Researcher: The surface this minibinder covers is a mostly helical patch on an archaeal CBS domain-containing protein, with nonpolar side chains bordered by polar and charged ones.

The target sequence is MATRPFLRKSSKAKAVGKKVREVLCGNVMQHPHSLLWTDSMATVLDVLTKHDWDHVFIVDQDGAPMGRIHAVDLLKLVAKKTVNRDVAWMHSIPAQQALTHPPMTVRATTPLLKAGALMLTHDLNQIGVVDEEGALIGVVGHNTVARVLPRFLL

The starting binder is SARDRVLTPRVRRLLMRAVRLQGEQLPGLSRRVYREIDRRVRRILARPGITAGEAEDALEDLADEFRGDRAAVKMLTYVAFMAVDMSQ

The two are predicted to dock like this:
């Protein structure tokens, strides 16, 4: 029975590193949490609280990402605007008016580590993946990279 | 090559951001181990004139020191890869 070595400063370690650099976003992306630009803020709040998601992507009619709404930023808005726990105002505000972050995307053929570098450069914890028509088809984050590393480390 | 490039102050700051984000998102990493890794990585990256390749190698050596801790090894391996990839 053989033990597996951890990553080291050897030629083997560098060969493993090269294989990780070949992993594409499309190979490992997860399903994005998305709502339409016309969905109400009430729907956004319900979805974020019901599913315990930290954010949701907002897409247009063609599925193209317009931006993201983060739960913490939405809750701050609710706290600021809500009188006597009445959130009825949220039914009249479409999601596009409450966007807190611009979209940042890559393609499914983008190397995962390049998406990681983009996330670090732009201070993002996730980045959307779009198809050839620009429609949102997935998401990768820093934890996506961490999840795939064990496949290639020995 | 990218490995021969000296780490810039900007890349160093971004690598420390990677340490922080991984520490917040990786399950199984204790706060004590995270703080030790943060300190050790910061010291490695602060070496005058360190190249991306030297940083990658030192971070891989550091990962070996944590070889019983899968989260720590994952974090350090990711940061080691980013040292080179961000220096392109």
């Amino acid at each position: 029975m053989a033990t597996r070595p951890f990553l080291r400063k050897s030629s083997k370690a560098k060969a493993v590193g090269k294989k990780v650099r070949e992993v594409l976003c499309g190979n490992v992306m997860q399903h994005p949490h998305s709502l339409l630009w016309t969905d109400s803020m009430a729907t956004v709040l319900d979805v974020l609280t019901k599913h315990d998601w930290d954010h949701v992507f907002i897409v247009d009619q063609d599925g193209a990402p317009m931006g993201r709404i983060h739960a913490v930023d939405l809750l701050k808005l609710v706290a600021k605007k809500t009188v006597n726990r009445d959130v009825a105002w949220m039914h009249s505000i479409p999601a596009q008016q409450a966007l807190t972050h611009p979209p940042m995307t890559v393609r499914a053929t983008t190397p995962l580590l390049k998406a990681g570098a983009l996330m670090l450069t732009h201070d993002l914890n996730q980045i959307g993946v779009v198809d050839e028509e620009g429609a949102l088809i997935g998401v990768v984050g820093h934890n996506t990279v961490a999840r795939v590393l064990p496949r290639f480390l020995l | 090559s990218a490995r021969d490039r000296v780490l810039t102050p900007r890349v160093r700051r971004l690598l420390m951001r990677a340490v922080r984000l991984q520490g917040e998102q990786l399950p199984g990493l204790s706060r004590r181990v995270y703080r030790e890794i943060d300190r050790r990585v910061r010291r490695i990256l602060a070496r005058p004139g360190i190249t991306a390749g030297e940083a990658e190698d030192a971070l891989e050596d550091l990962a070996d020191e944590f070889r019983g801790d899968r989260a720590a090894v994952k974090m350090l391996t990711y940061v080691a890869f980013m040292a080179v990839d961000m220096s392109q």

Modeller: All the structures and effects here come from computer prediction, not measurement. The binder meets that patch mainly through its first and fourth helices.

Researcher: The first step is R10K, in the binder's first helix, where Arg10 only grazes the target's Thr121. What would you expect?

Modeller: Expect roughly unchanged binding. Lysine finds no lasting contact, so this position seems peripheral. The starting design stays.

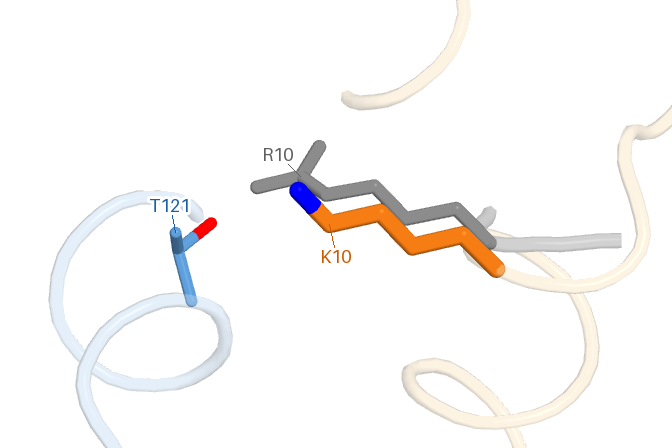
R10K near the target's Thr121, with the old side chain gray, the new one orange and target residues blue. In every panel, a dashed line is a polar contact in that particular model; the description keeps to bonds found in a majority of the models.

Researcher: Binder Leu26, in a loop, brushes the target's Ala146. Is L26M predicted to strengthen or weaken binding?

Modeller: Neither; predicted binding stays about the same. Methionine makes no steady contact, and there was probably little to lose. It is not kept.

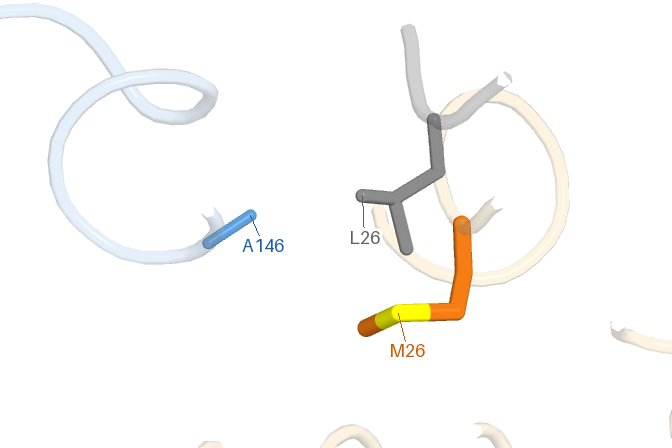
L26M near the target's Ala146.

Researcher: Gln22, in the first helix, hydrogen-bonds to the backbone of the target's His142. Does Q22M tighten or loosen the grip?

Modeller: It tightens the modelled grip and is carried forward. Methionine packs against His142, perhaps suiting this spot better than a polar amide. Binder Arg20 also gains a salt bridge to target Asp123, while binder Leu14 leaves target Thr121.

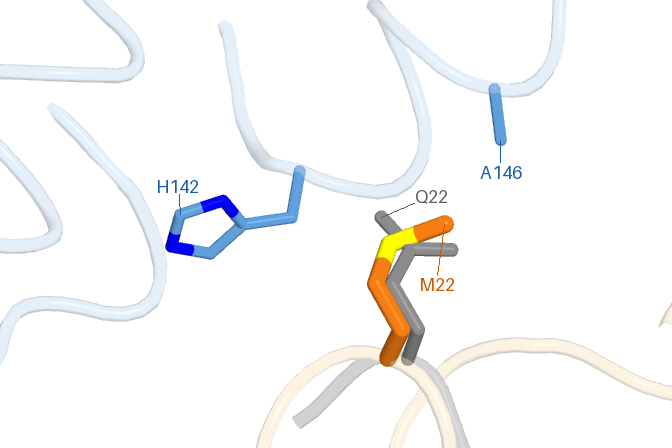
Q22M with the target's His142 and Ala146.

Researcher: Next door, binder Leu21 also rests on His142. What would you expect from L21K?

Modeller: Expect much stronger binding. Lysine still lies against His142, but adds a salt bridge to the target's Asp123 and a hydrogen bond to its Asn125. Its carbon chain probably stands in for leucine while its charged tip serves the polar neighbours. Q22M plus L21K is the best design so far.

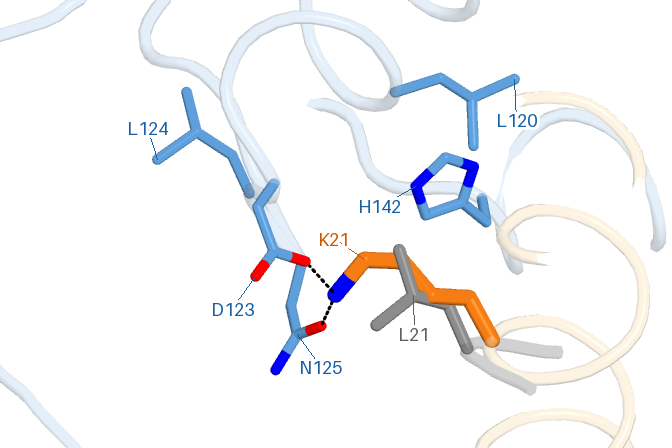
L21K with the target's Asp123, Asn125 and His142.

Researcher: Now R17K, Q25S, E60F and F81L together. In the first helix, Arg17 engages target Leu120 and Asp123, and Gln25 target His142 and Asn143. Third-helix Glu60 touches target Ala13, and fourth-helix Phe81 sits among target Val16, Gly17, Val20, Leu113 and Leu149. Stronger or weaker?

Modeller: Predicted binding stays about the same, so none is kept. Lys17 retains the salt bridge, Ser25 packs but loses a backbone hydrogen bond to Asn143, and Phe60 has no stable partner. Leu81 fills part of the nonpolar site, missing Val16 and Leu149. Gains and losses could be cancelling.

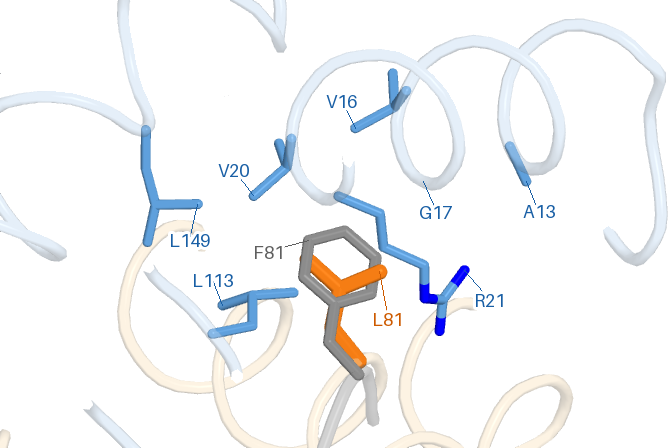
F81L among the target's Val16, Gly17, Val20, Leu113 and Leu149.

Researcher: Take A18T, R70V, T77M and Y78N. First-helix Ala18 rests on target Leu120. In the fourth helix, Arg70 has no steady partner, Thr77 touches target Leu149, and Tyr78 packs on target Val145 and His142, hydrogen-bonding to the latter. What happens to the grip?

Modeller: The predicted grip is far weaker, and the set is dropped. No reliable bound arrangement emerges. Losing the tyrosine ring or crowding position 18 could be responsible, but neither is isolated here.

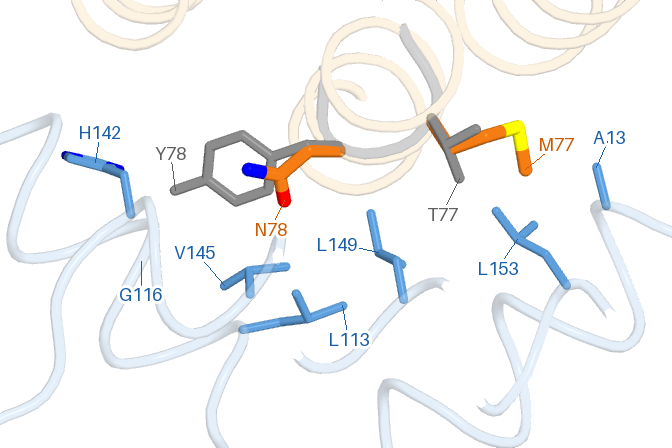
Y78N and T77M laid onto the earlier design's pose, near the target's His142, Val145 and Leu149.

Researcher: Asp64, in the binder's third helix, just reaches the target's Lys9. What would you expect from D64E?

Modeller: Expect little change in binding. The longer glutamate forms a salt bridge with target Arg4, but a charge pair at the edge may add little when water competes for it. Aspartate stays.

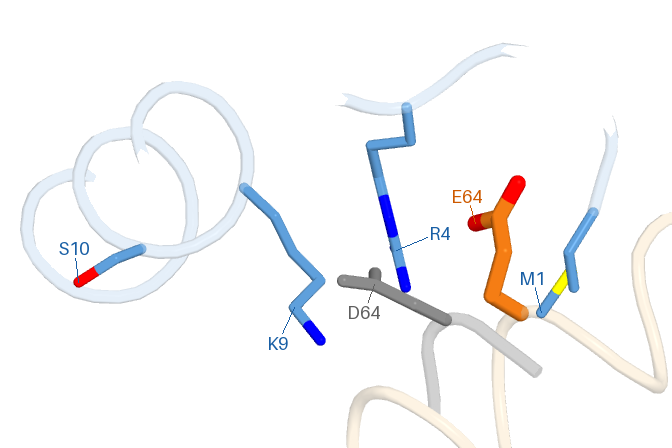
D64E near the target's Arg4 and Lys9.

Researcher: Back to binder Tyr78, against His142 and Val145. Is Y78W predicted to strengthen or weaken binding?

Modeller: It is predicted to weaken it, so tyrosine stays. Tryptophan packs on the target's Leu113, Gly116 and Val145 but gives up His142. The bulkier ring, lacking the hydroxyl, seems a poorer fit.

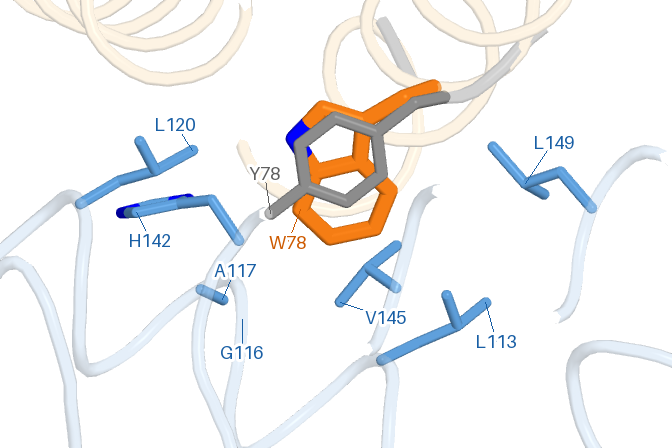
Y78W with the target's Leu113, Gly116, His142 and Val145.

Researcher: Consider A18Q, K21L, M22N and D64E. Ala18 touches target Leu120, Lys21 holds Asp123, Asn125 and His142, Met22 lies on His142 and Ala146, and Asp64 skims Lys9. How does the grip respond?

Modeller: The modelled grip is far weaker, and these are discarded. Gln18 still meets Leu120 and Glu64 touches Lys9, but Leu21 makes only glancing contacts and Asn22 none that last. Undoing the earlier lysine gain probably contributes, though the others may too.

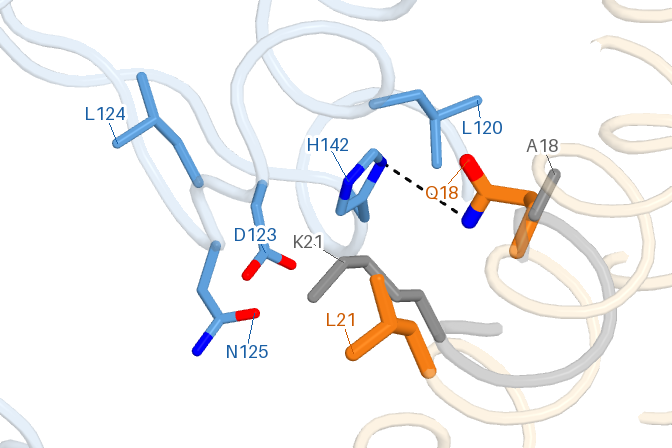
K21L and A18Q near the target's Leu120, Asp123, Asn125 and His142.

Researcher: What would you expect from K21F alone, replacing the lysine paired with target Asp123?

Modeller: Expect weaker binding, so it is not kept. The ring spreads over the target's Leu120, Asp123, Leu124, Asn125 and His142, yet offers no salt bridge or hydrogen bond. Broader packing apparently cannot replace those.

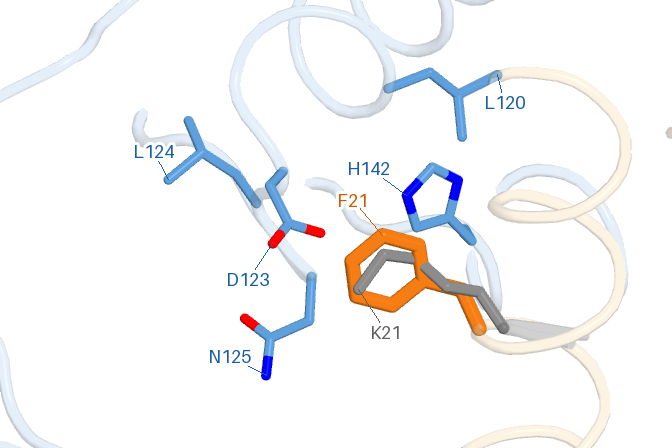
K21F with the target's Leu120, Asp123, Leu124, Asn125 and His142.

Researcher: Binder Phe81 occupies the nonpolar site around target Val20 and Leu113. Is F81R predicted to strengthen or weaken binding?

Modeller: It is predicted to weaken it, and phenylalanine stays. Arginine hydrogen-bonds to the backbone of target Ala13 and touches Gly17, but loses the valine and leucine contacts. Its charge also lies near the target's Arg21, which probably repels it.

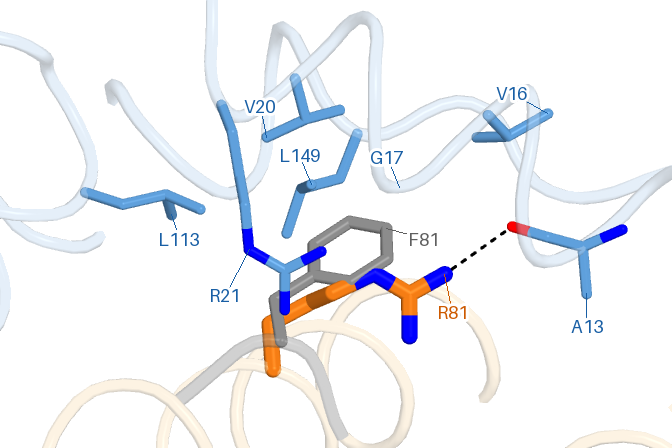
F81R with the target's Ala13, Gly17, Val20, Arg21 and Leu113.

Researcher: E60R reverses the charge of the binder residue resting on target Ala13. Does the grip change?

Modeller: The computed grip is essentially unchanged. Arginine only skims target Leu153, suggesting that charge matters little here. It is not carried forward.

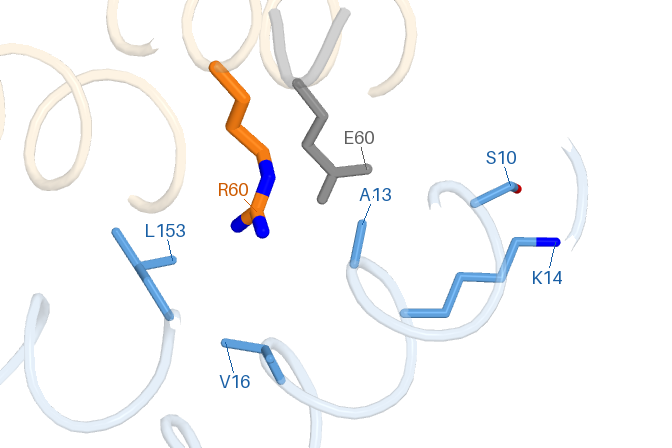
E60R near the target's Ala13 and Leu153.

Researcher: What would you expect from A18Q by itself, where the binder's alanine meets target Leu120?

Modeller: Expect much weaker binding, so alanine stays. Glutamine still touches Leu120, but binder Arg17 loses its packing there and its salt bridge to Asp123, and Lys21 packs less closely. The larger side chain probably props the helix away. This alone could account for the loss in the earlier combination containing it.

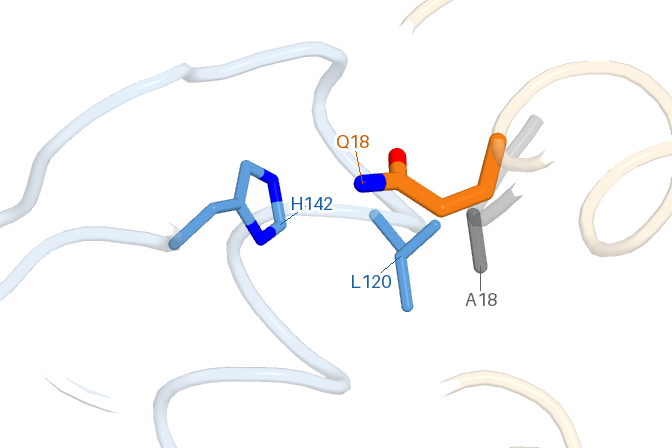
A18Q with the target's Leu120 and His142.

Researcher: Now R3K, R17M, K21E and Y78I. Binder Arg3, in a loop, has no steady contact, Arg17 and Lys21 both pair with target Asp123, and Tyr78 meets His142 and Val145. Stronger or weaker?

Modeller: Binding is predicted to be far weaker, and all are dropped. The model cannot place this binder with confidence. Removing both positive partners of Asp123 and adding an acid is a plausible cause, but so is losing the tyrosine.

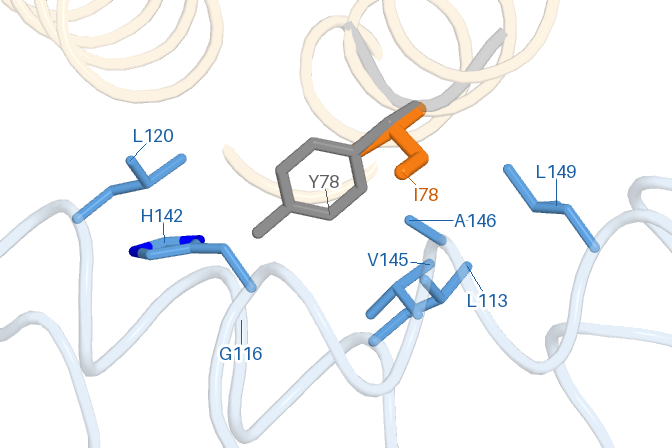
Y78I laid onto the earlier design's pose, near the target's His142 and Val145.

Researcher: Binder Arg17 packs on target Leu120 and Asp123, hydrogen-bonding to the backbone of one and forming a salt bridge with the other. What does R17K alone do to the grip?

Modeller: It weakens the predicted grip and is not kept. Lysine preserves both polar links but no longer packs on Asp123, so arginine's broad, flat tip may fit better. The other replacements may have masked this cost in the earlier combination.

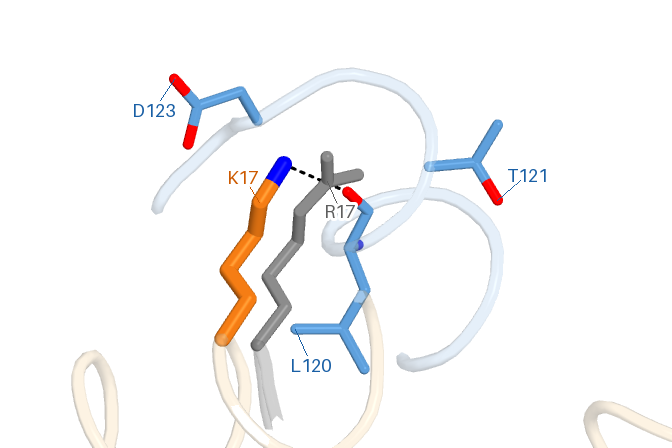
R17K with the target's Leu120 and Asp123.

Researcher: And what would you expect from R17T, replacing that same link to Leu120 and Asp123?

Modeller: Expect weaker binding. Threonine hardly reaches either residue, and is presumably too short, as well as uncharged, to do arginine's job. Arginine stays.

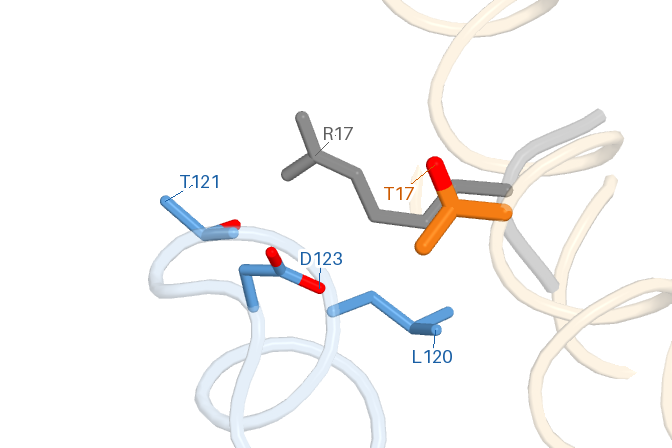
R17T with the target's Leu120 and Asp123.

Researcher: Binder Lys21 links to target Asp123, Asn125 and His142. Is K21D predicted to strengthen or weaken binding?

Modeller: It is predicted to weaken it greatly, so lysine stays. Aspartate hydrogen-bonds to His142 but puts a negative charge beside Asp123. Repulsion in place of attraction would explain a larger loss than with phenylalanine.

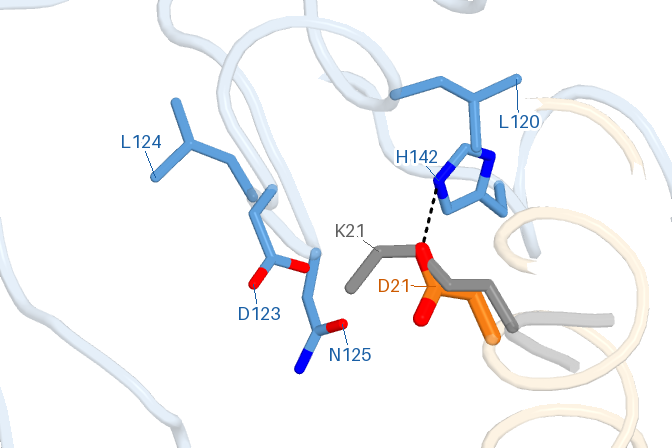
K21D with the target's Asp123, Asn125 and His142.

Researcher: Take G23A, E60F, K74V and M86L. First-helix Gly23 has no steady contact, and Glu60 touches target Ala13. In the fourth helix, Lys74 lies on target Ala146 and Pro150, and Met86 on Ala117 and Leu120. Tighter or looser?

Modeller: The modelled grip is tighter, and the whole set is kept. Phe60 packs on Ala13, Val74 on Leu149 and Pro150, and Leu86 on Ala117, while binder Arg70 now reaches target Leu154. Ala23 has no lasting contact but may steady its helix. Nonpolar side chains plausibly suit these surfaces, though no single replacement can take the credit.

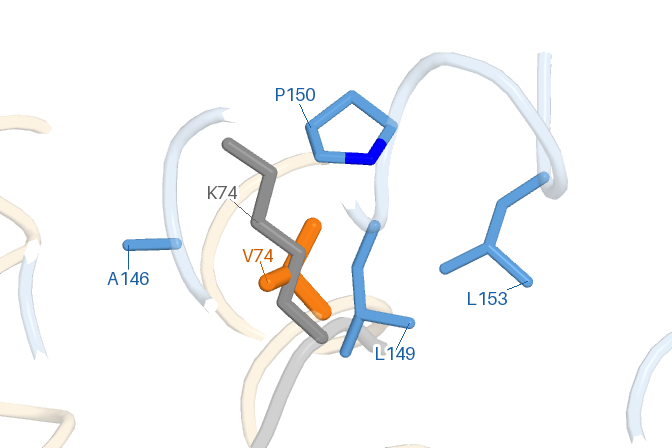
K74V with the target's Ala146, Leu149 and Pro150.

Researcher: Which design comes out best overall?

Modeller: That one, carrying L21K, Q22M, G23A, E60F, K74V and M86L. It is predicted to bind far better than the start, with a confidently modelled interface.

Its sequence is SARDRVLTPRVRRLLMRAVRKMAEQLPGLSRRVYREIDRRVRRILARPGITAGEAEDALFDLADEFRGDRAAVVMLTYVAFMAVDLSQ

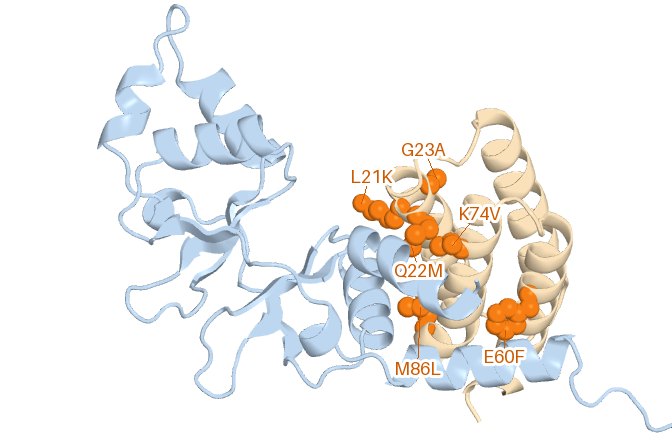
The final complex, with the target pale blue, the binder pale orange and side chains that differ from the start as orange spheres.

Researcher: So what does this target want from a binder?

Modeller: On the binder's first helix, the predictions favor arginine at 17 and lysine at 21, both pairing with the target's Asp123. They favor a small alanine at 18 against target Leu120, and methionine at 22, which ends up on target Val145 and Ala146.

On the fourth helix, they favor Tyr78 and Phe81 covering the nonpolar surface around target Leu113, supported by Met82, with Asp85 pairing with target Arg21. Binder Phe60, Val74 and Leu86 have support only as part of a group.

They disfavor an acid or a purely nonpolar residue at binder position 21, shortening 17, glutamine's bulk at 18, tryptophan at 78 and a positive charge at 81. The replacements tried at peripheral positions 10, 26 and 64 make little predicted difference.